# Minibinder variants against a Streptomycetaceae anti-sigma factor antagonist

The target was an anti-sigma factor antagonist from Streptomycetaceae.

Target sequence: MTDDVRLSVGETSGPLAVARLDGELDMMSAPEVYVRATELLESHPHLVLDLSGVTFCDSTGFNVLLRLRRRVLEAEGWLALAAPPPKVGQLLALTGTEDVFAVYDSPAAAVAAHPGDDAGTTAAPRDTGRP

Starting binder: SNDEGLTPEEENKKIIREVIKRIAKRIPLLRIKLARLIRIGPESGAVARAIKQTKKDIKLLQELEKGFKAMVQ

A model of the two together, with the target as the first chain:
Amino acid sequence: MTDDVRLSVGETSGPLAVARLDGELDMMSAPEVYVRATELLESHPHLVLDLSGVTFCDSTGFNVLLRLRRRVLEAEGWLALAAPPPKVGQLLALTGTEDVFAVYDSPAAAVAAHPGDDAGTTAAPRDTGRP
Amino acid sequence: SNDEGLTPEEENKKIIREVIKRIAKRIPLLRIKLARLIRIGPESGAVARAIKQTKKDIKLLQELEKGFKAMVQ
Repeated sequence: MTDDVRLSVGETSGPLAVARLDGELDMMSAPEVYVRATELLESHPHLVLDLSGVTFCDSTGFNVLLRLRRRVLEAEGWLALAAPPPKVGQLLALTGTEDVFAVYDSPAAAVAAHPGDDAGTTAAPRDTGRP
Repeated sequence: SNDEGLTPEEENKKIIREVIKRIAKRIPLLRIKLARLIRIGPESGAVARAIKQTKKDIKLLQELEKGFKAMVQ
């Protein structure tokens, strides 16, 4: 339920999931976001995280993204950040971590850029909006 | 060492320490940029805006560094 959860799963396409993060990413929300995202990774090692609804992000929130990146890499998956708001984009640029994350202007752009797995994954949906 | 001896928290702290190193390298560069902008002078609107933005960037990095350092202590 969107009111009680700050991470909403949008669409899935095989090993790829698109999820949206809403609200403030900070000390209060970080544990729930991390748990929900890692549960999603159990079935979908490739994750597009839509940041368009993020209204605040501090060092604790940034740490959640780093922890998720580590978990995705351990699962031999792929993490993309989509549509970061200006404040999050500035945080990435100033910390010099733009090369740490794959960052895209939209969830659709991230899905289109998905490199596919070593198993010759067929073309991933360009949009993650399954009807 | 092997993966059995390294907890997820310890691995996360290694990443945070790398981020701290990146921030620590960036701050002096921004201070040099700021000094150059001040020497040019704020008569140009573009230079004045750059001074203001550079000060904000340094402040943001200092706050992030403080937060990250607290996580690895």

Every structure and change in binding described here was predicted by computation, not measured.

## 1. Q53L, D57F, L64S

Predicted affinity for the target fell after Q53L, D57F and L64S, so the starting design remained the template. On the binder's second helix, Leu64 had rested against target Asp58, Ser59 and Leu91, while Asp57 hydrogen-bonded to target Gln90 and Gln53 grazed it. The variant could not be placed reliably on the target. Phenylalanine cannot make that hydrogen bond, and serine is small and polar, so either loss could have mattered.

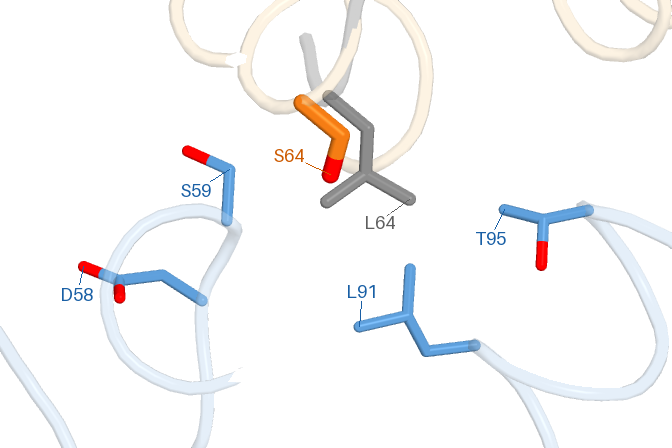
L64S near target Asp58, Ser59 and Leu91, with the old side chain gray, the new one orange and target residues blue. The close-ups each come from a single predicted structure, whose polar contacts are dashed; the discussion ignores those that don't recur across predictions.

## 2. V19M, L61T, F68L

The modelled interaction suffered with V19M, L61T and F68L. Binder Leu61 had lain against target Leu94, and binder Phe68 against target Ser59 and Phe62. Val19, on the first helix, just reached target Thr97. No dependable binding mode emerged, perhaps because two hydrophobic side chains shrank together, although the longer methionine may also have fitted poorly.

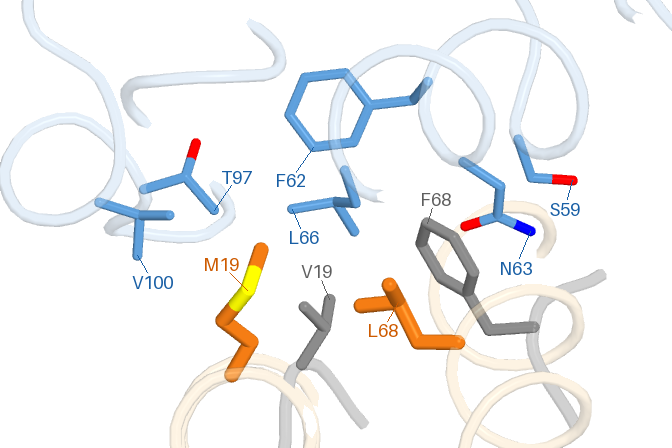
V19M and F68L with target Ser59, Phe62, Leu66 and Thr97.

## 3. I23R

Following I23R, the binder was predicted to bind more weakly, and its placement became uncertain. Ile23, on the first helix, had no consistent target contact, so lost contacts did not explain this. Possibly a long, charged side chain was hard to accommodate near target Thr95.

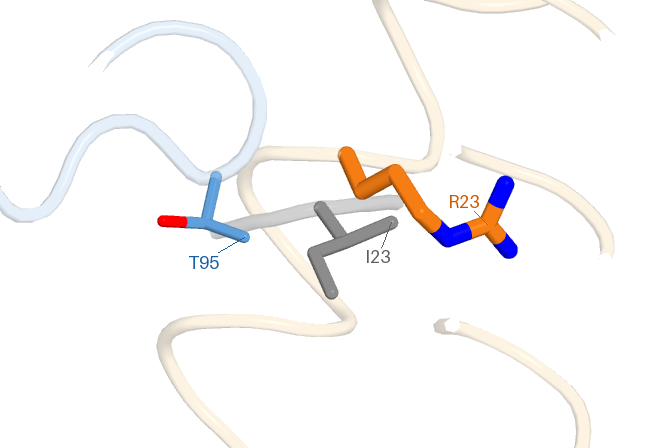
I23R beside target Thr95.

## 4. R22E

Computed affinity was about the same after R22E, and the template was kept. Arg22, on the binder's first helix, had formed a salt bridge with target Asp99 and a hydrogen bond to the backbone of target Gly96. Glutamate lost both and only brushed target Thr95 and Gly96. Meanwhile, binder Arg26 gained a hydrogen bond to the backbone of target Leu94, which may have compensated.

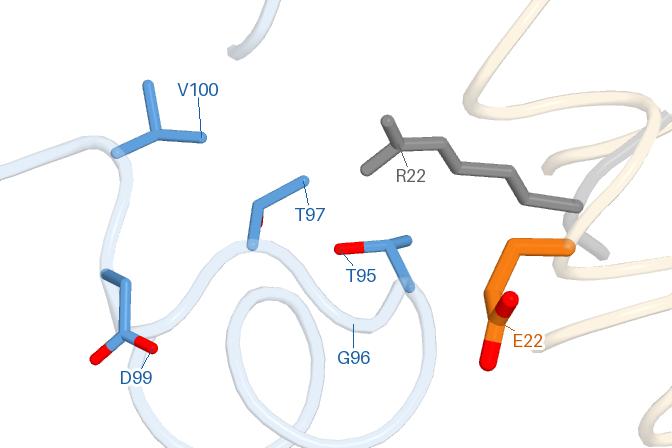
R22E with target Thr95, Gly96 and Asp99.

## 5. I16H, V19W, I23Q

The predicted interaction weakened in the I16H, V19W, I23Q variant, which had no clear position on the target. Of these first-helix residues, Ile16 had lightly touched target Asn63 and Val19 target Thr97, while Ile23 had no stable partner. Tryptophan's bulk or the added polarity could have disrupted this aliphatic face, but the effects were not separable.

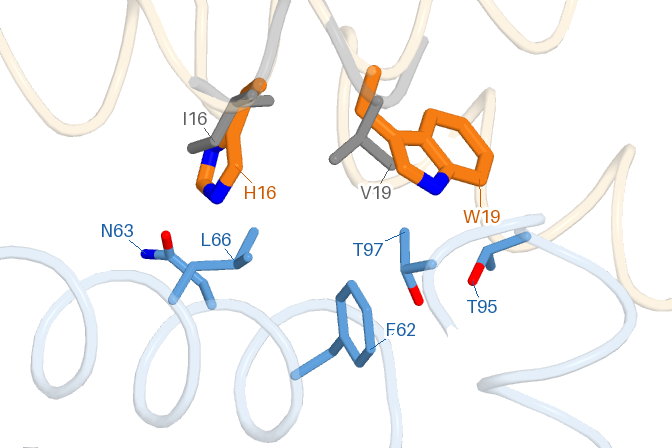
V19W and I16H laid onto the template's pose, near target Asn63, Leu66 and Thr97.

## 6. N12G, R22N, M71S

With N12G, R22N and M71S, the binder was expected to hold the target less tightly. Binder Asn12 had hydrogen-bonded to target Asn63, and binder Met71 had leaned on target Ser59 and Asn63. No trustworthy complex was obtained. Since losing Arg22 had been tolerated in variant 4, the other two mutations were likelier causes: both removed contacts around Asn63, and glycine also tends to destabilize helices.

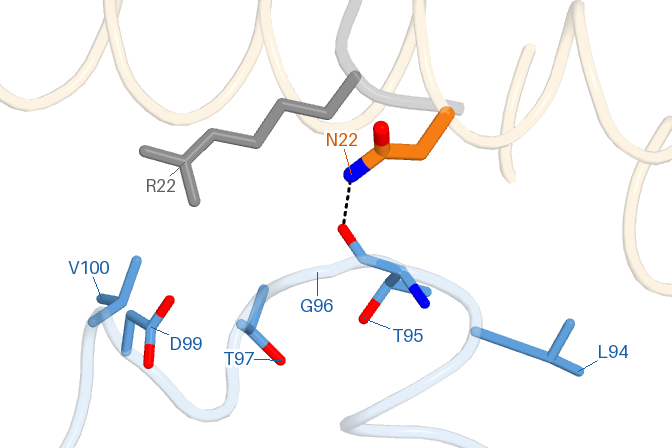
R22N near target Thr95, Gly96 and Asp99.

## 7. R22S, L60T

Predicted affinity was essentially unchanged after R22S and L60T, and neither was carried forward. Binder Ser22 gave up arginine's bonds and merely skimmed target Thr95, while binder Arg26 again bonded to the backbone of target Leu94. On the second helix, Thr60 settled against Leu94, whereas Leu60 had only grazed it and target Gln90. The Arg22 salt bridge again looked dispensable.

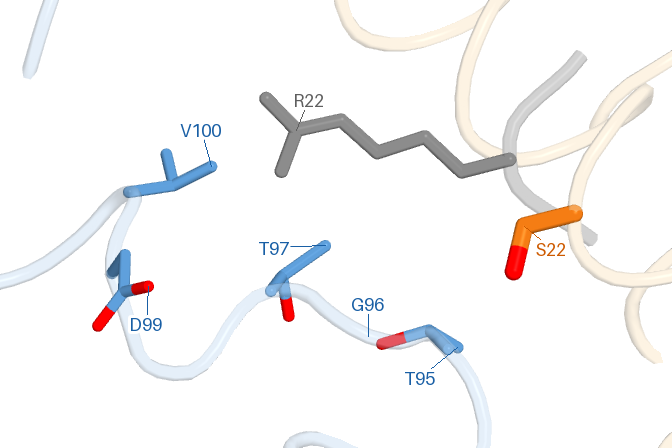
R22S with target Thr95, Gly96 and Asp99.

## 8. P8E, I16R, G67L

The computed interaction was poorer with P8E, I16R and G67L. Binder Pro8, Ile16 and Gly67 had made only glancing contacts, with target Arg70, Asn63 and Ser59 respectively. Larger side chains at 16 and 67 might have crowded the interface, but without a reliable model of the complex the cause stayed open.

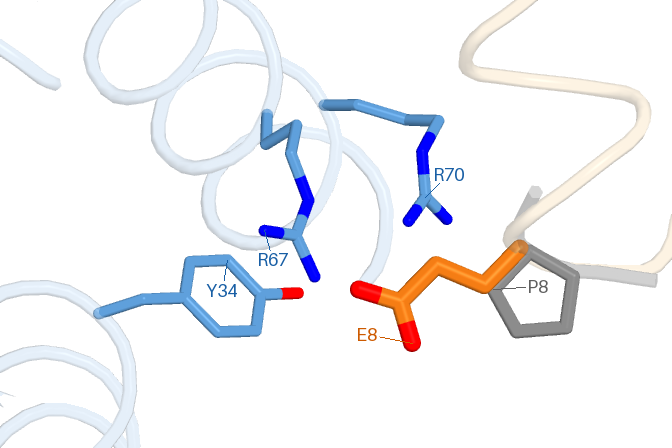
P8E laid onto the template's pose, with target Tyr34, Arg67 and Arg70.

## 9. D57N, L64E

Following D57N and L64E, predicted binding was weaker and the binder's orientation unresolved. Asparagine could in principle have kept the hydrogen bond from binder position 57 to target Gln90. Glutamate at 64 was the stronger suspect, since it would put a negative charge where leucine had sat against the target's acidic Asp58 and hydrophobic Leu91.

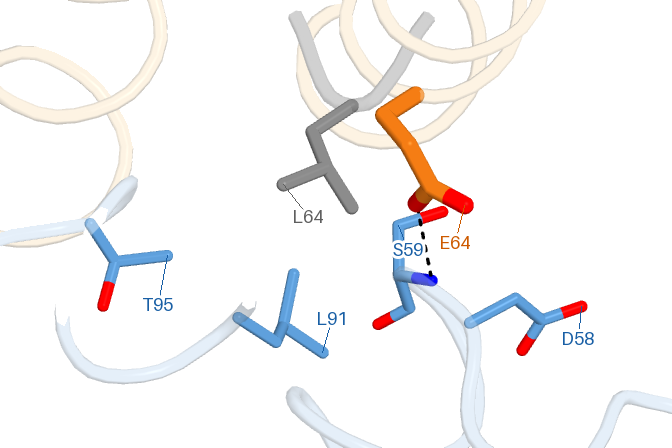
L64E among target Asp58, Ser59 and Leu91.

## 10. L64F

Predicted affinity improved after L64F, and this variant became the template. Binder Phe64 kept leucine's contacts with target Asp58, Ser59 and Leu91 and also reached target Phe62. Elsewhere, binder Leu61 gained packing against target Thr95, and binder Arg26 bonded to the backbone of target Leu94. The larger nonpolar ring probably filled the site better, consistent with the poorer variants carrying serine or glutamate here.

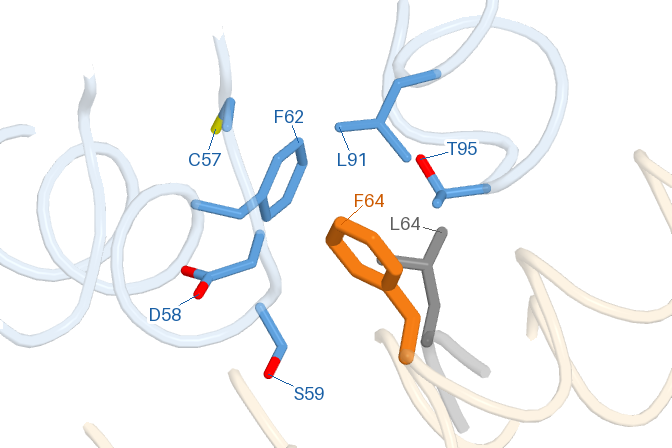
L64F with target Asp58, Ser59, Phe62 and Leu91.

## 11. E65Q

The modelled interaction was largely unaffected by E65Q, which was not kept. Although next to Phe64 on the binder's second helix, neither glutamate nor glutamine at 65 made a lasting target contact, so the charge there apparently mattered little.

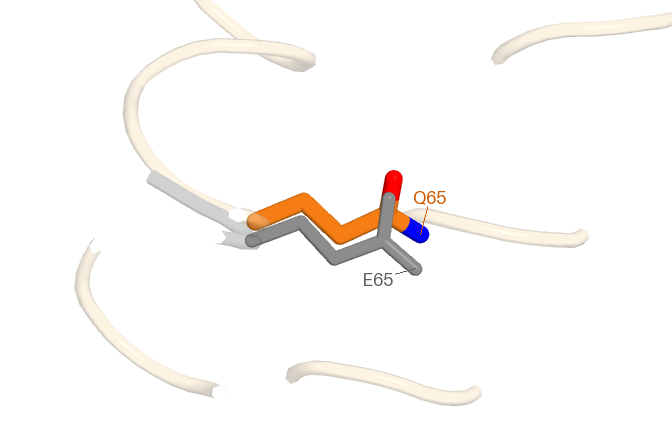
E65Q, with no target residue close enough to be drawn.

## 12. I15A, L30Y, Q53G

After I15A, L30Y and Q53G, the binder was predicted to bind far more weakly, with no well-defined docking position. Binder Ile15 had packed against target Leu66, while binder Leu30 and Gln53 lightly touched target Leu94 and Gln90 respectively. Lost packing at 15, extra bulk at 30 and a helix-loosening glycine at 53 were all plausible contributors.

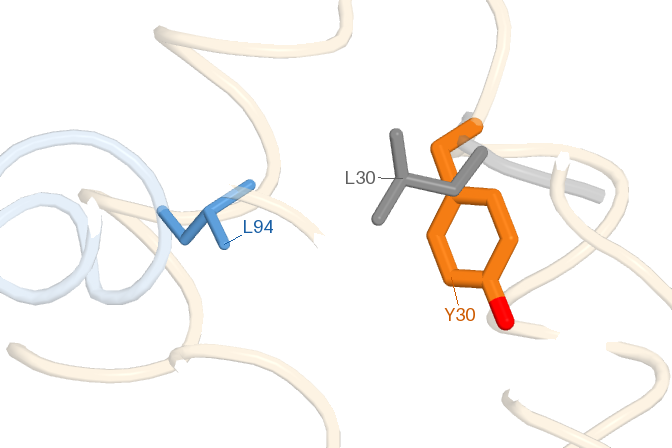
L30Y laid onto the template's pose, beside target Leu94.

## 13. I15D, E63S

Computed affinity rose greatly after I15D and E63S, and both joined L64F in the template. On the first helix, Asp15 exchanged isoleucine's packing against target Leu66 for a salt bridge with target Arg70. Binder position 63 had no persistent target contact before or after. The charge pairing was therefore the likelier explanation, although I15D was never tested alone.

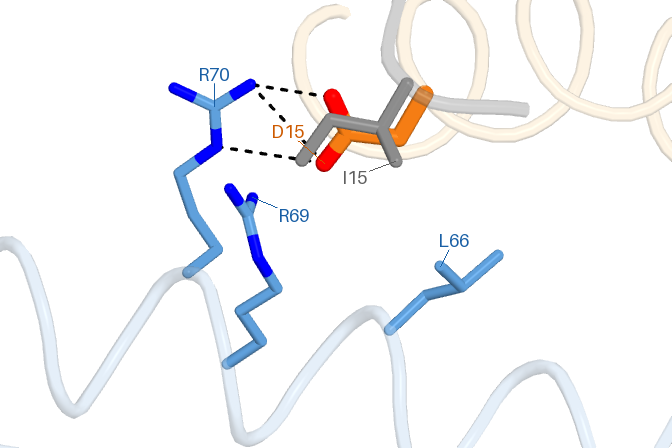
I15D with target Leu66, Arg69 and Arg70.

## 14. E11Y, L30A, F68V

The predicted interaction suffered badly with E11Y, L30A and F68V, and the binder shifted on the target. Binder Tyr11 lost glutamate's packing against target Arg70, and Ala30 no longer reached target Leu94. Val68 only brushed target Asn63 and Leu66, where Phe68 had rested on target Ser59 and Phe62.

Binder Asn12 also lost its hold on target Asn63 and Arg67, and Asp15 switched its salt bridge from target Arg70 to Arg69. New packing of binder Val19 and Arg22 against target Val100 evidently did not compensate. The Phe68 ring may have helped hold the original alignment.

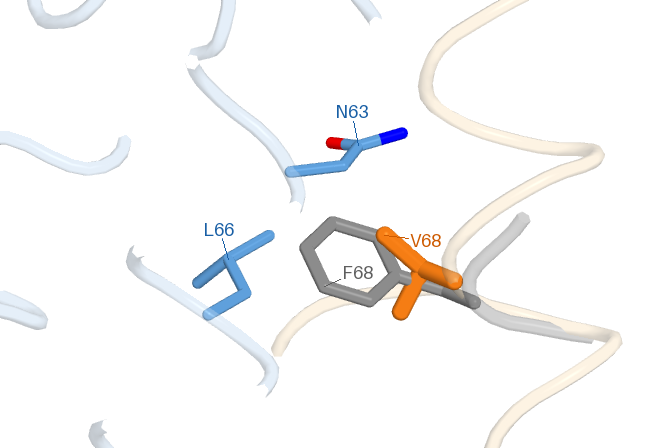
F68V near target Asn63 and Leu66, with the old binder laid onto the new pose.

## 15. R22N, F64Y, F68T

Following R22N, F64Y and F68T, modelled binding was much weaker, and no convincing arrangement was found. Binder Arg22 had bonded to target Gly96 and Asp99, but its earlier replaceability pointed toward the two phenylalanines. Tyrosine at 64 would add a hydroxyl to the site formed by target Asp58, Ser59 and Leu91, and threonine at 68 would remove the ring lying against target Ser59 and Phe62.

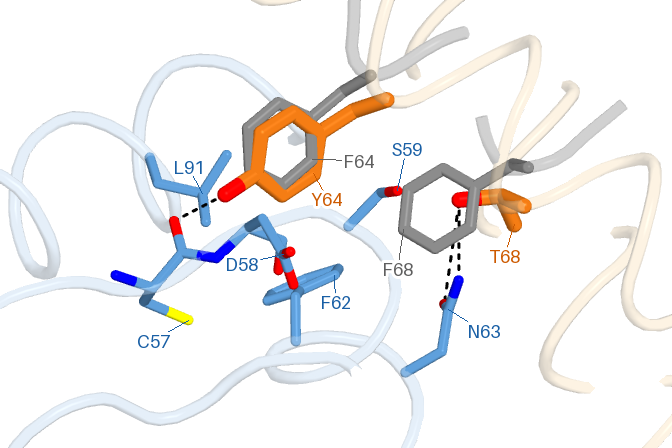
F64Y and F68T with target Asp58, Ser59, Phe62 and Leu91.

## 16. N12S, R26L, L30V

Predicted affinity dropped sharply after N12S, R26L and L30V, all on the first helix. Binder Asn12 had hydrogen-bonded to target Asn63 and packed against target Arg67, but the shorter serine scarcely reached either. Val30 lost leucine's light contact with target Leu94. Leu26 did pack against target Leu94 and Thr95, where this template's Arg26 only skimmed the stretch from Ala93 to Gly96. That packing was either unhelpful or outweighed by the losses.

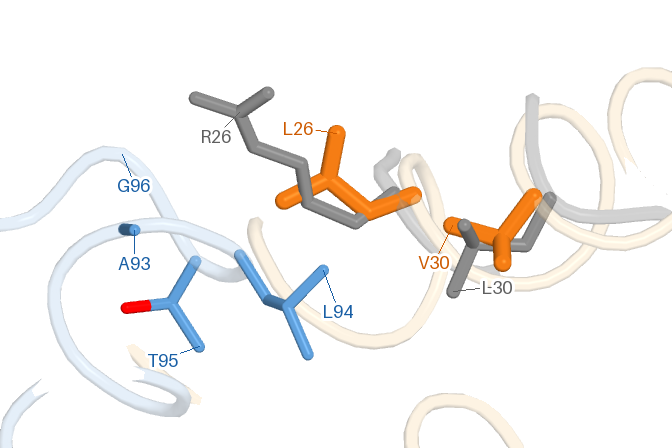
R26L and L30V along target Ala93, Leu94, Thr95 and Gly96.

## 17. E11A, R26N, K56A

The computed interaction benefited from E11A, R26N and K56A, and all three were kept. Binder Ala11 still packed against target Arg70 but removed a negative charge close to target Glu74. Asn26 replaced arginine's loose contacts with a hydrogen bond to the backbone of target Leu94, while position 56 had no regular target contact either way.

In addition, binder Asp3 formed a salt bridge with target Arg70, and binder Leu30 packed against target Leu94. Reduced repulsion and the backbone bond could both have helped, but neither was isolated.

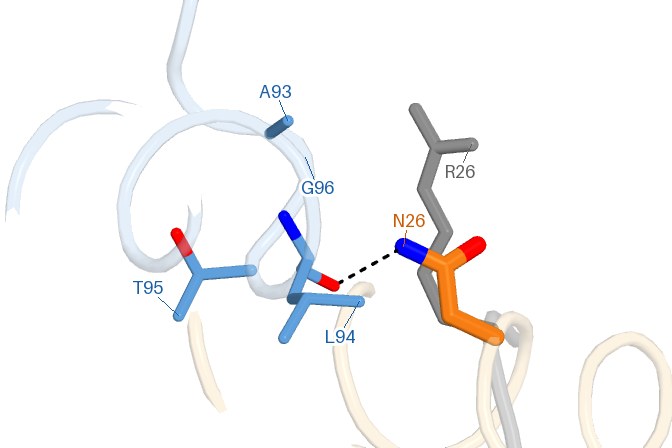
R26N along target Ala93, Leu94, Thr95 and Gly96.

## The final design and what the predictions favored

Variant 17 was the best overall, with predicted binding far better than the start and a confidently modelled interface. It carried E11A, I15D, R26N, K56A, E63S and L64F.

Final binder: SNDEGLTPEEANKKDIREVIKRIAKNIPLLRIKLARLIRIGPESGAVARAIKQTKADIKLLQSFEKGFKAMVQ

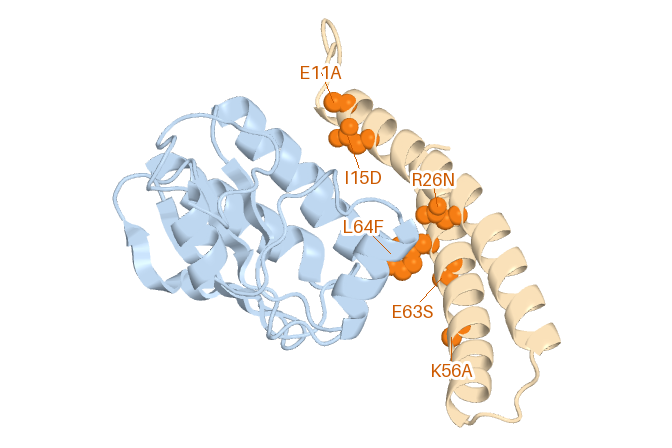
The whole final complex, with the target pale blue, the binder pale orange and side chains that differ from the start as orange spheres.

On the binder's second helix, the predictions favored large nonpolar side chains: Phe64 and Phe68 against target Ser59 and Phe62, flanked by Leu61 on target Leu94 and Thr95 and Met71 on target Ser59, Thr60 and Asn63. Binder Asp57 added a hydrogen bond to target Gln90. Among these, only Phe64 was supported by a single mutation.

On the first helix, they favored aspartate at 15 facing target Arg70, a small neutral residue at 11 near target Glu74, and asparagines at 12 and 26 bonding to target Asn63 and the Leu94 backbone. Aliphatic residues at binder positions 16, 19, 23 and 30 completed the packing. Binder positions 22 and 65 tolerated change.

The predictions argued against arginine at binder position 23 and, on the less direct evidence of combined mutations, against polar groups at 64 and smaller side chains at 12 or 68.